Client: The target is a RiboL-PSP-HEPN domain-containing protein from Fibrobacteraceae.

Target sequence: MRRFVDESSRIENVRPKRMVRLPIKVSDVRKHFDENLKDVKDKYSLAQNELKTNLRSAEEIWRSQVVFLESALDFYIHELVKYGLLKIFNGEWPETDKSKKFKVSFPVMLKLYRNPENAESLLGEEIDTVNRENCFLGFEYMQANLGIVGLKADSKQKSFIDGLYRRRNQIAHQSDRRPNSAEKIPIKEQDVKDYIEKVLAFARSIDRQVKEKNRR

Starting minibinder: HFFSFLDFLADDDDDEELYRFVRDFNRNLRELDRSGASEDELRRAFAEFFEELEKRFSDREESKSFRLLKMRRNFFFGDDDDFKFKSNS

The predicted pose of the binder on its target:
Amino acid sequence: MRRFVDESSRIENVRPKRMVRLPIKVSDVRKHFDENLKDVKDKYSLAQNELKTNLRSAEEIWRSQVVFLESALDFYIHELVKYGLLKIFNGEWPETDKSKKFKVSFPVMLKLYRNPENAESLLGEEIDTVNRENCFLGFEYMQANLGIVGLKADSKQKSFIDGLYRRRNQIAHQSDRRPNSAEKIPIKEQDVKDYIEKVLAFARSIDRQVKEKNRR
Amino acid sequence: HFFSFLDFLADDDDDEELYRFVRDFNRNLRELDRSGASEDELRRAFAEFFEELEKRFSDREESKSFRLLKMRRNFFFGDDDDFKFKSNS
Repeated sequence: MRRFVDESSRIENVRPKRMVRLPIKVSDVRKHFDENLKDVKDKYSLAQNELKTNLRSAEEIWRSQVVFLESALDFYIHELVKYGLLKIFNGEWPETDKSKKFKVSFPVMLKLYRNPENAESLLGEEIDTVNRENCFLGFEYMQANLGIVGLKADSKQKSFIDGLYRRRNQIAHQSDRRPNSAEKIPIKEQDVKDYIEKVLAFARSIDRQVKEKNRR
Repeated sequence: HFFSFLDFLADDDDDEELYRFVRDFNRNLRELDRSGASEDELRRAFAEFFEELEKRFSDREESKSFRLLKMRRNFFFGDDDDFKFKSNS
């Protein structure tokens, strides 16, 4: 049976309809962060149970909460940068000097062209691939990478962010011991609560900027 | 669609010359792709499109469609050495 080839060319002559975009959900980035934060907070009850019989075990749970908290913050920054690059690509956010230089390979461009219904997901996967091995730990790195998409880390929180990164490193790399002592650096539940509160304040500052950019 | 040259000419698409330029490119690229054009041939078609866009439509800086097309050119034809994520690793 012969094909009618010419019917698709008639459709191409019609004035284009307004573009239907699948929205990139701001709530998904913040939702993932809130879920990761809840997982960190849920360890309080485990530590409180261990505290009844074993202070050292409770302290190790609190140390693990600091490490996971830092990881949750790093993941939040990764997701924000990906989200911002997708918003820029779709014309919803303004370019920055740095974002103008971000590129994908031509084979990826062809994939996006050939799969327009999946282009957002495919571009997001490529950004994840480029960025998967990177860590944005510490204020300088967080600020530099947020700046790619026009977001700004609050400089009032530099000391806290850098302190959290240093504390995470002490726990992860030195078994949390001072160089000249067999004793571990002290930790208590309130230290973890204070860290979480300040990480939330940092995230809320960024989230307000995202909401303002999306409102325009 | 998230990424379509035809579907993107949205609220300020009263620029009939730019619209036809984009439409004609989409038709030409589809024909090339269906005919089995090589990746290099397709790459050249895109490069020629963006070069011609700049030559013919450089006075359209107020057009949302033109700015988006230029922005998308940067995603695909930028210099590899200019961009790096800042990382601890």

Consultant: Every structure and outcome here is computed, with none measured in an assay.

Client: What does F8E+R72I+K86S do to the binder?

Consultant: It is expected to hurt badly. Glu8 gains a salt bridge to target Arg15, but Ile72 loses arginine's hydrogen bond to the target's Phe89 backbone, and Ser86 lets go of target Ala144 and Asn145. The starting design remains the current lead.

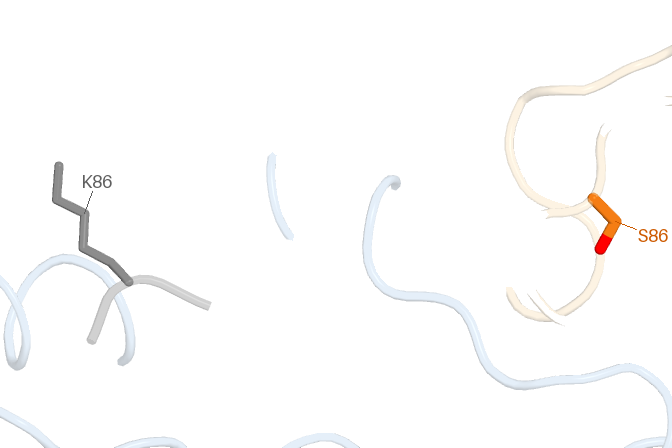
K86S, old binder superposed, with no target residue near enough to draw; close-ups show old side chains gray, new ones orange and target residues blue. Only one of the repeated predictions is pictured each time, with dashes for its possible hydrogen bonds; the text follows the consensus of the predictions, so the two can differ.

Client: And F3W+L42M+F75E?

Consultant: The predicted effect is strongly negative. The variant cannot be placed reliably, so its contacts are unknown. Phe75 lay against target Phe89 and Phe102, an oily site that probably suits a charge poorly.

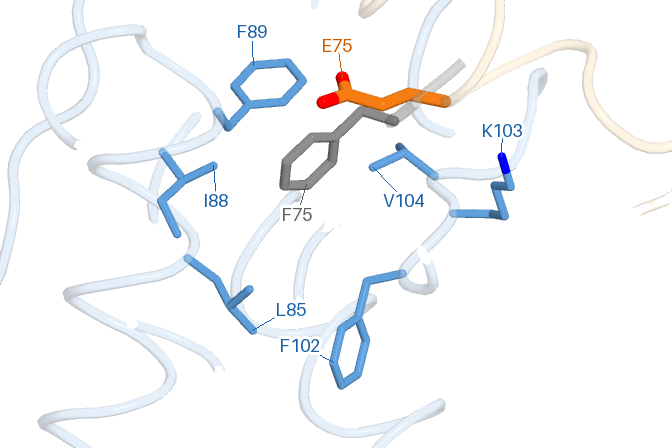
F75E near target Ile88, Phe89, Phe102 and Val104.

Client: What about F2Y+L6F+D80Q?

Consultant: Little change is predicted, so the current lead stays. Tyr2 gives up contacts around target Phe89, while Phe6 reaches target Tyr113 and Gln80 hydrogen-bonds to the target's Lys103 backbone. Gains and losses may cancel.

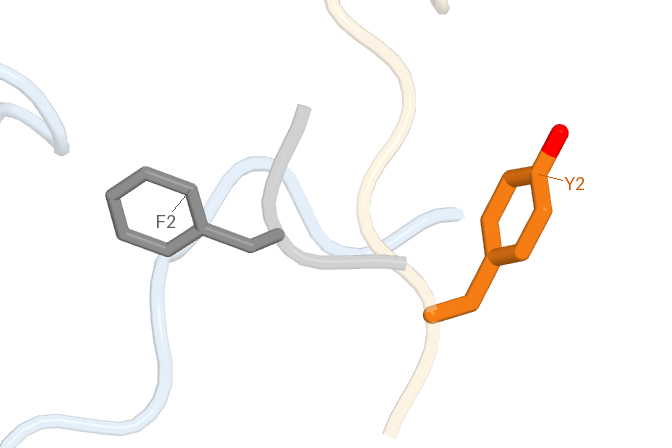
F2Y, old binder superposed, with no target residue near enough to draw.

Client: How does D7E+Y19D+D33N fare?

Consultant: It is expected to hurt. In the binder's second helix, Asp19 loses tyrosine's hold on target Val14 and Pro16, and neutral Asn33 cannot keep the salt bridge to target Arg114.

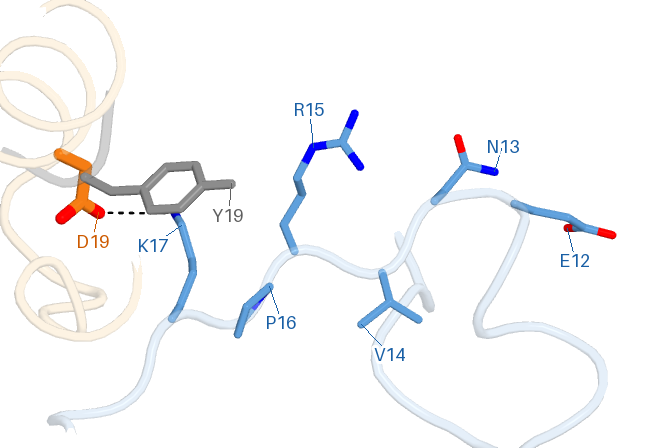
Y19D near target Val14, Arg15 and Pro16.

Client: And F3H+L68F+M71T+F75M?

Consultant: The predicted effect is positive, making this the current lead. His3 loses its predecessor's aromatic contacts, but in the fourth helix Phe68 meets target Asn90 and Thr71 stays against target Phe89 and Glu95. Flexible, hydrophobic Met75 reaches target Leu123 while keeping the backbone hydrogen bond to target Val104. The binder also repositions, and no single mutation can be credited.

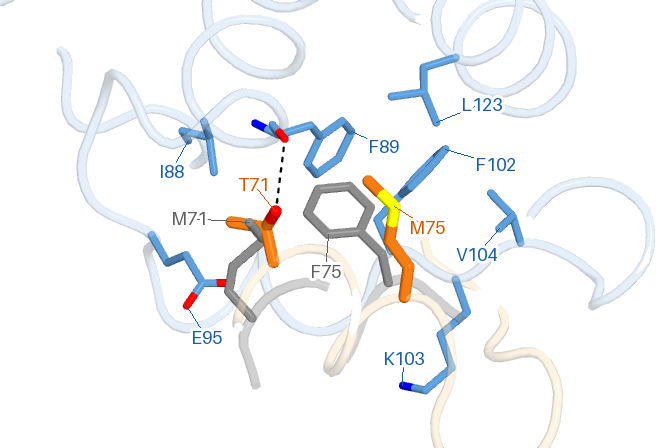
F75M and M71T near target Phe89, Glu95, Val104 and Leu123.

Client: What does H1S+F5R+R43K do?

Consultant: It is expected to help, and becomes the current lead. The mutated residues don't explain why: Ser1 makes no lasting contact, Arg5 gives up target Leu112 and Tyr113, and Lys43 touches target Phe106 as arginine did. The gain may come from resettling, which brings Phe46 to target Leu110, Thr71 to target Ile88, and Arg67 into a hydrogen bond with the target's Gly91 backbone.

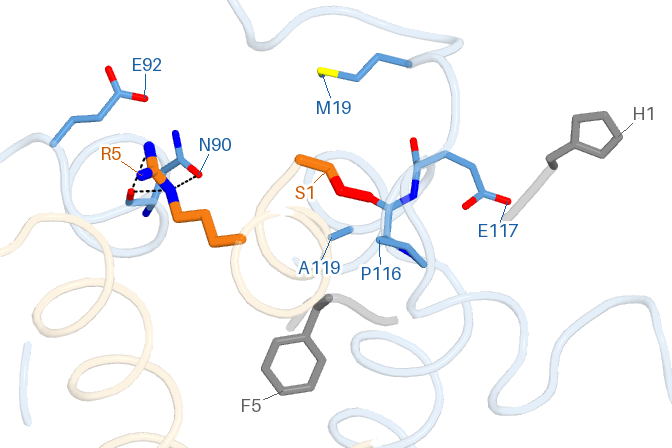
F5R and H1S, old binder superposed, near target Met19, Asn90 and Pro116.

Client: What about D7M+N26H+S87D+N88D?

Consultant: A large negative effect is predicted, so the current lead stands. Met7 reaches target Tyr113 and His26 preserves a hydrogen bond to it. However, the aspartates in the binder's tail lose hydrogen bonds to target Asn134, Cys135 and Leu137, suggesting that neutral polar groups fit better there.

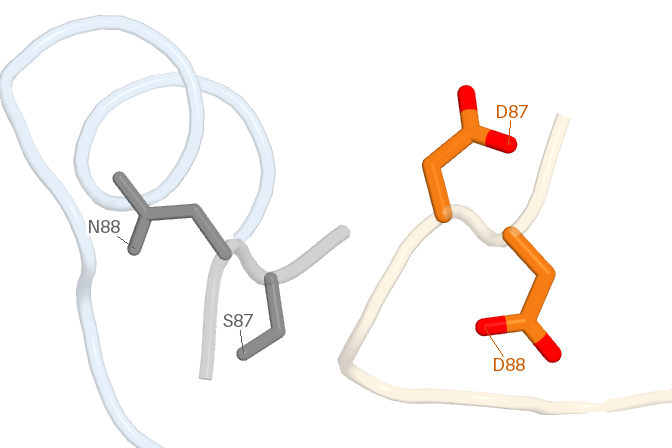
N88D and S87D, old binder superposed, with no target residue near enough to draw.

Client: And R5L+R67Q+M75A?

Consultant: This is expected to hurt considerably. Leu5 finds target Phe89 and Tyr113, but Gln67 loses the bond to target Gly91. Ala75 keeps its backbone bond yet appears too short to reach target Phe102 and Leu123.

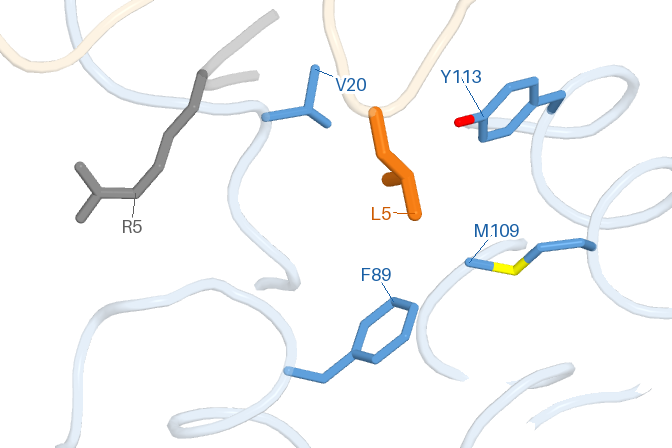
R5L, old binder superposed, near target Phe89, Met109 and Tyr113.

Client: How about K64W+R72K+F76E?

Consultant: The prediction is sharply negative, with no dependable binding arrangement. In the current lead, Lys64 touches target Glu92, Arg72 bonds to the target's Phe89 backbone, and Phe76 covers target Phe106 and Met109. A carboxylate on that last, hydrophobic patch is a plausible problem.

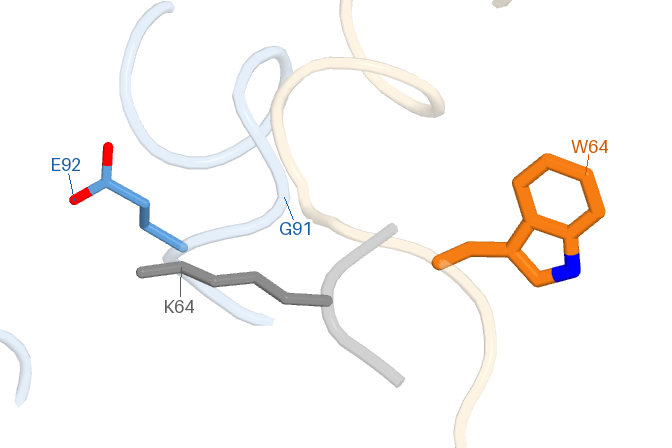
K64W, superposed on the earlier pose, near target Gly91 and Glu92.

Client: What does F8Q+R34H+F46Y do?

Consultant: It is expected to hurt a great deal. Binder positions 8 and 34 have no stable contacts before or after. In the third helix, Phe46 touched target Phe106, Met109, Leu110 and Tyr113, whereas Tyr46 keeps only the methionine. The added hydroxyl may fit this greasy surface poorly.

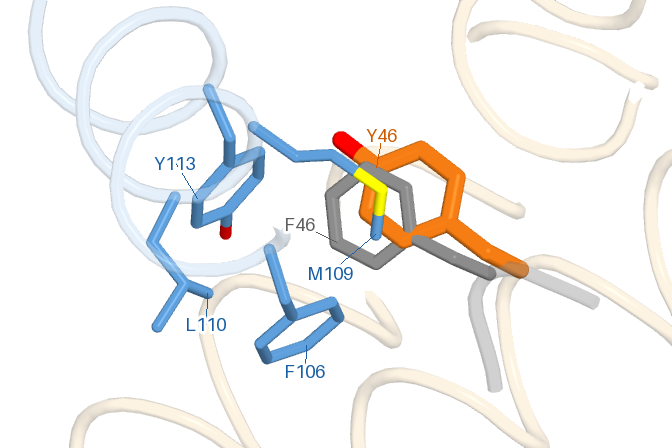
F46Y near target Phe106, Met109, Leu110 and Tyr113.

Client: And D11L+K64R+K86D+N88D?

Consultant: The predicted effect is heavily negative. Leu11 stays unengaged and Arg64 loosens from target Glu92. Asp86 reverses the charge that paired with target Glu140, losing that salt bridge. Asp88 gains a hydrogen bond to target Tyr165 but loses those to target Cys135 and Leu137.

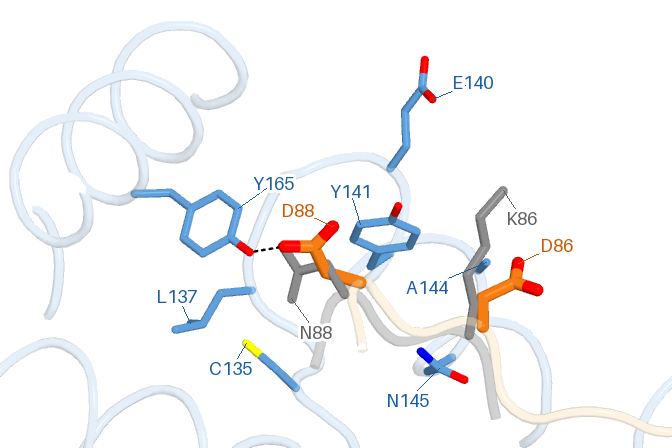
K86D and N88D near target Cys135, Leu137, Glu140 and Tyr165.

Client: What about L29F+M75V+F85L?

Consultant: Expect it to hurt severely. Phe29 trades target Ile11 for Leu110, and Val75 retains only target Phe89, losing even the backbone bond. Phe85 filled a pocket including target Val81, Leu85, Ile127 and Ile148, which Leu85 in the binder leaves. Hydrophobicity alone seems insufficient without the size and shape.

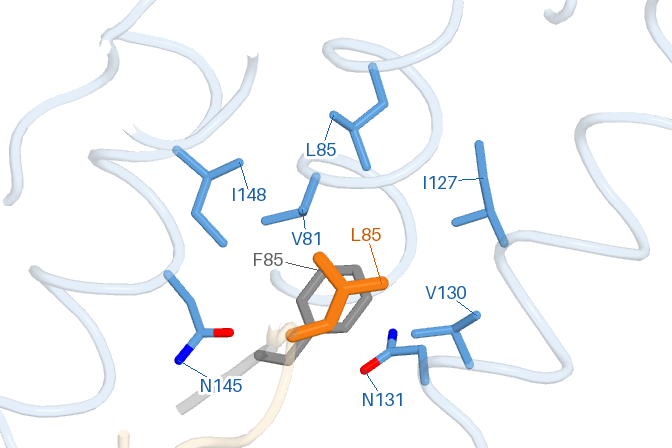
F85L near target Val81, Leu85, Ile127 and Ile148.

Client: And D7M+F83L+K84N+S89D?

Consultant: A strongly negative effect is predicted. Met7 again reaches target Tyr113, but tail positions 83, 84 and 89 all disengage. That sacrifices Phe83's seat among target Lys98, Lys101, Phe102, Val130 and Ile148, and Ser89's bond to the target's Glu133 backbone.

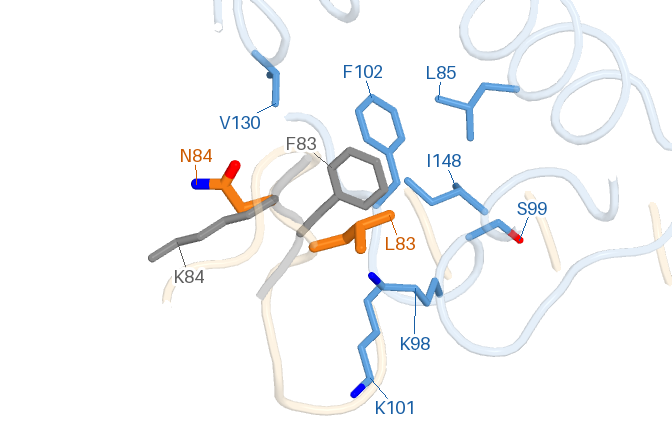
F83L and K84N near target Lys98, Phe102, Val130 and Ile148.

Client: How does D33V+S35G+E39K+K86Q fare?

Consultant: It is expected to hurt substantially. Lys39 still touches target Phe106 and Gly35 stays clear. Uncharged Val33 and Gln86 forfeit the salt bridges to target Arg114 and Glu140, respectively, which probably matters more.

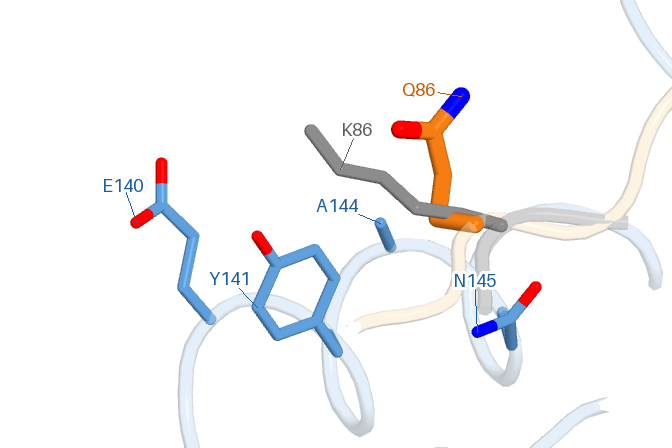
K86Q near target Glu140, Tyr141, Ala144 and Asn145.

Client: What of E39Q+K43R+R67K+D82Q?

Consultant: The predicted effect is negative. Gln39 and Arg43 keep target Phe106, and Gln82 remains unengaged. Lys67 preserves the charge but loses the bond to target Gly91, which may depend on arginine's reach and guanidinium group.

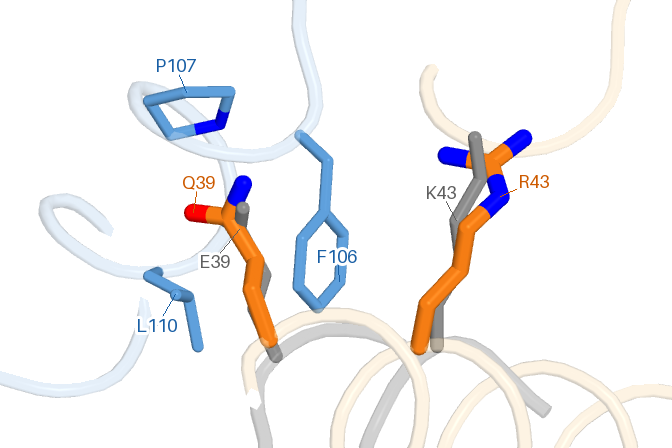
E39Q and K43R near target Phe106, Pro107 and Leu110.

Client: And R34E+K64R+F83L?

Consultant: This should hurt markedly, by the predictions. Glu34 makes no lasting contact, and Arg64 touches target Gly91 as well as Glu92. Leucine again abandons the Phe83 site, meeting only target Lys103, which suggests the ring matters. Phe46 and Phe85 also lose contacts as the binder moves.

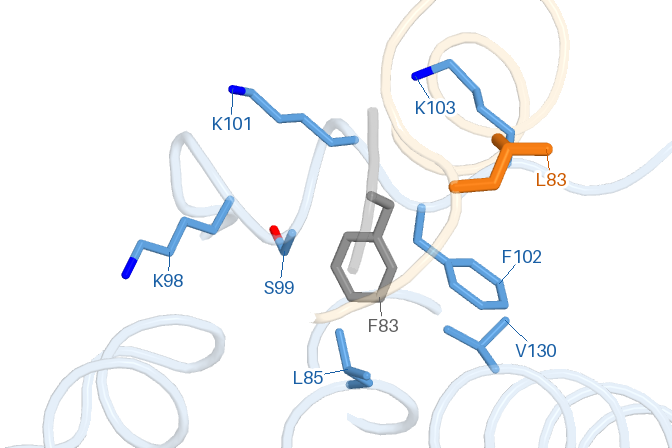
F83L near target Lys98, Phe102, Lys103 and Val130.

Client: What does K70L+R72S+F83Y do?

Consultant: The predicted effect is very negative. Tyr83 keeps the site and adds a hydrogen bond to target Asn131, so its contacts don't explain the drop. Leu70 loses a marginal contact with target Glu95. Ser72 loses both target Met109 and the Phe89 backbone bond, a likelier cause.

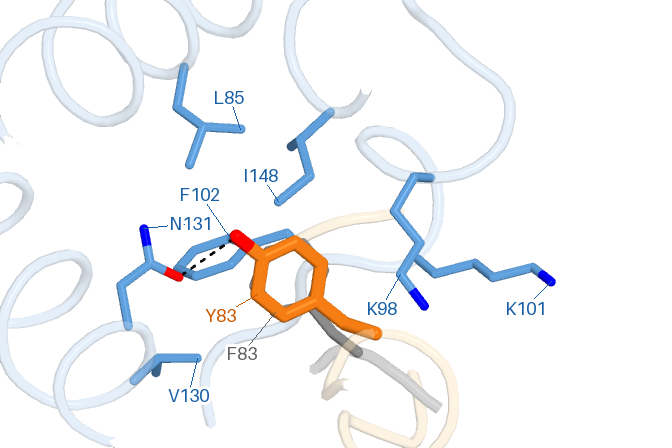
F83Y near target Lys98, Phe102, Val130 and Asn131.

Client: And H3L+D7M+N26H+K86D?

Consultant: It is expected to hurt greatly. Leu3 leaves target Tyr113, His26 still bonds to it, and Met7 holds nothing. Asp86 swaps the salt bridge with target Glu140 for one with target Lys98, apparently without making up the losses, which include Phe76's contact with target Phe106.

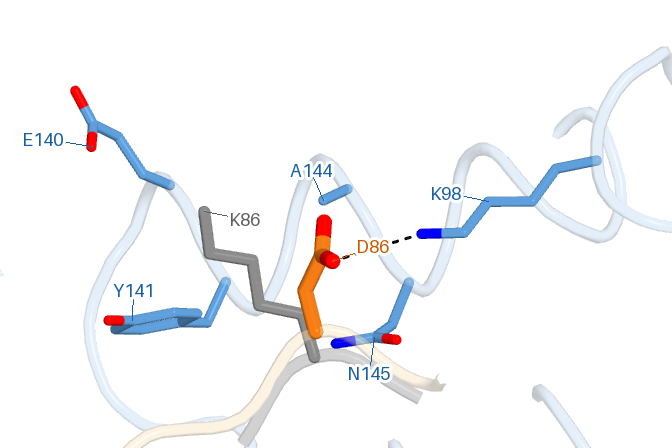
K86D near target Lys98, Glu140, Tyr141 and Asn145.

Client: Which design comes out best?

Consultant: The current lead, carrying F3H+L68F+M71T+F75M and H1S+F5R+R43K. Its interface is confidently modelled, and it is predicted to be far better than the start.

Final sequence: SFHSRLDFLADDDDDEELYRFVRDFNRNLRELDRSGASEDELKRAFAEFFEELEKRFSDREESKSFRFLKTRRNMFFGDDDDFKFKSNS

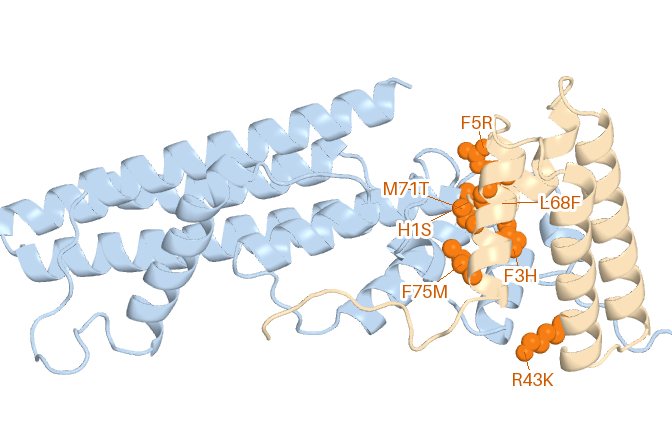
The final complex, target pale blue and binder pale orange, with side chains that differ from the start as orange spheres.

Client: So what does this target want from a binder?

Consultant: Mutations came in groups, so individual preferences are inferences. The predictions favor Phe46 and Phe76 over the target's Phe106 and Met109 patch, and a long hydrophobic residue such as Met75 by target Phe89 and Leu123. In the tail, they favor aromatic rings at 83 and 85, followed by neutral hydrogen bonders at 87 to 89 along the target's 133 to 137 loop.

Around these, they favor Arg67 and Arg72 bonding to the target backbone, Asp33 opposite target Arg114, and Lys86 opposite target Glu140. They disfavor acids at 75, 76 or 86 to 89, smaller side chains at 75, 83 or 85, and a hydroxyl at 46.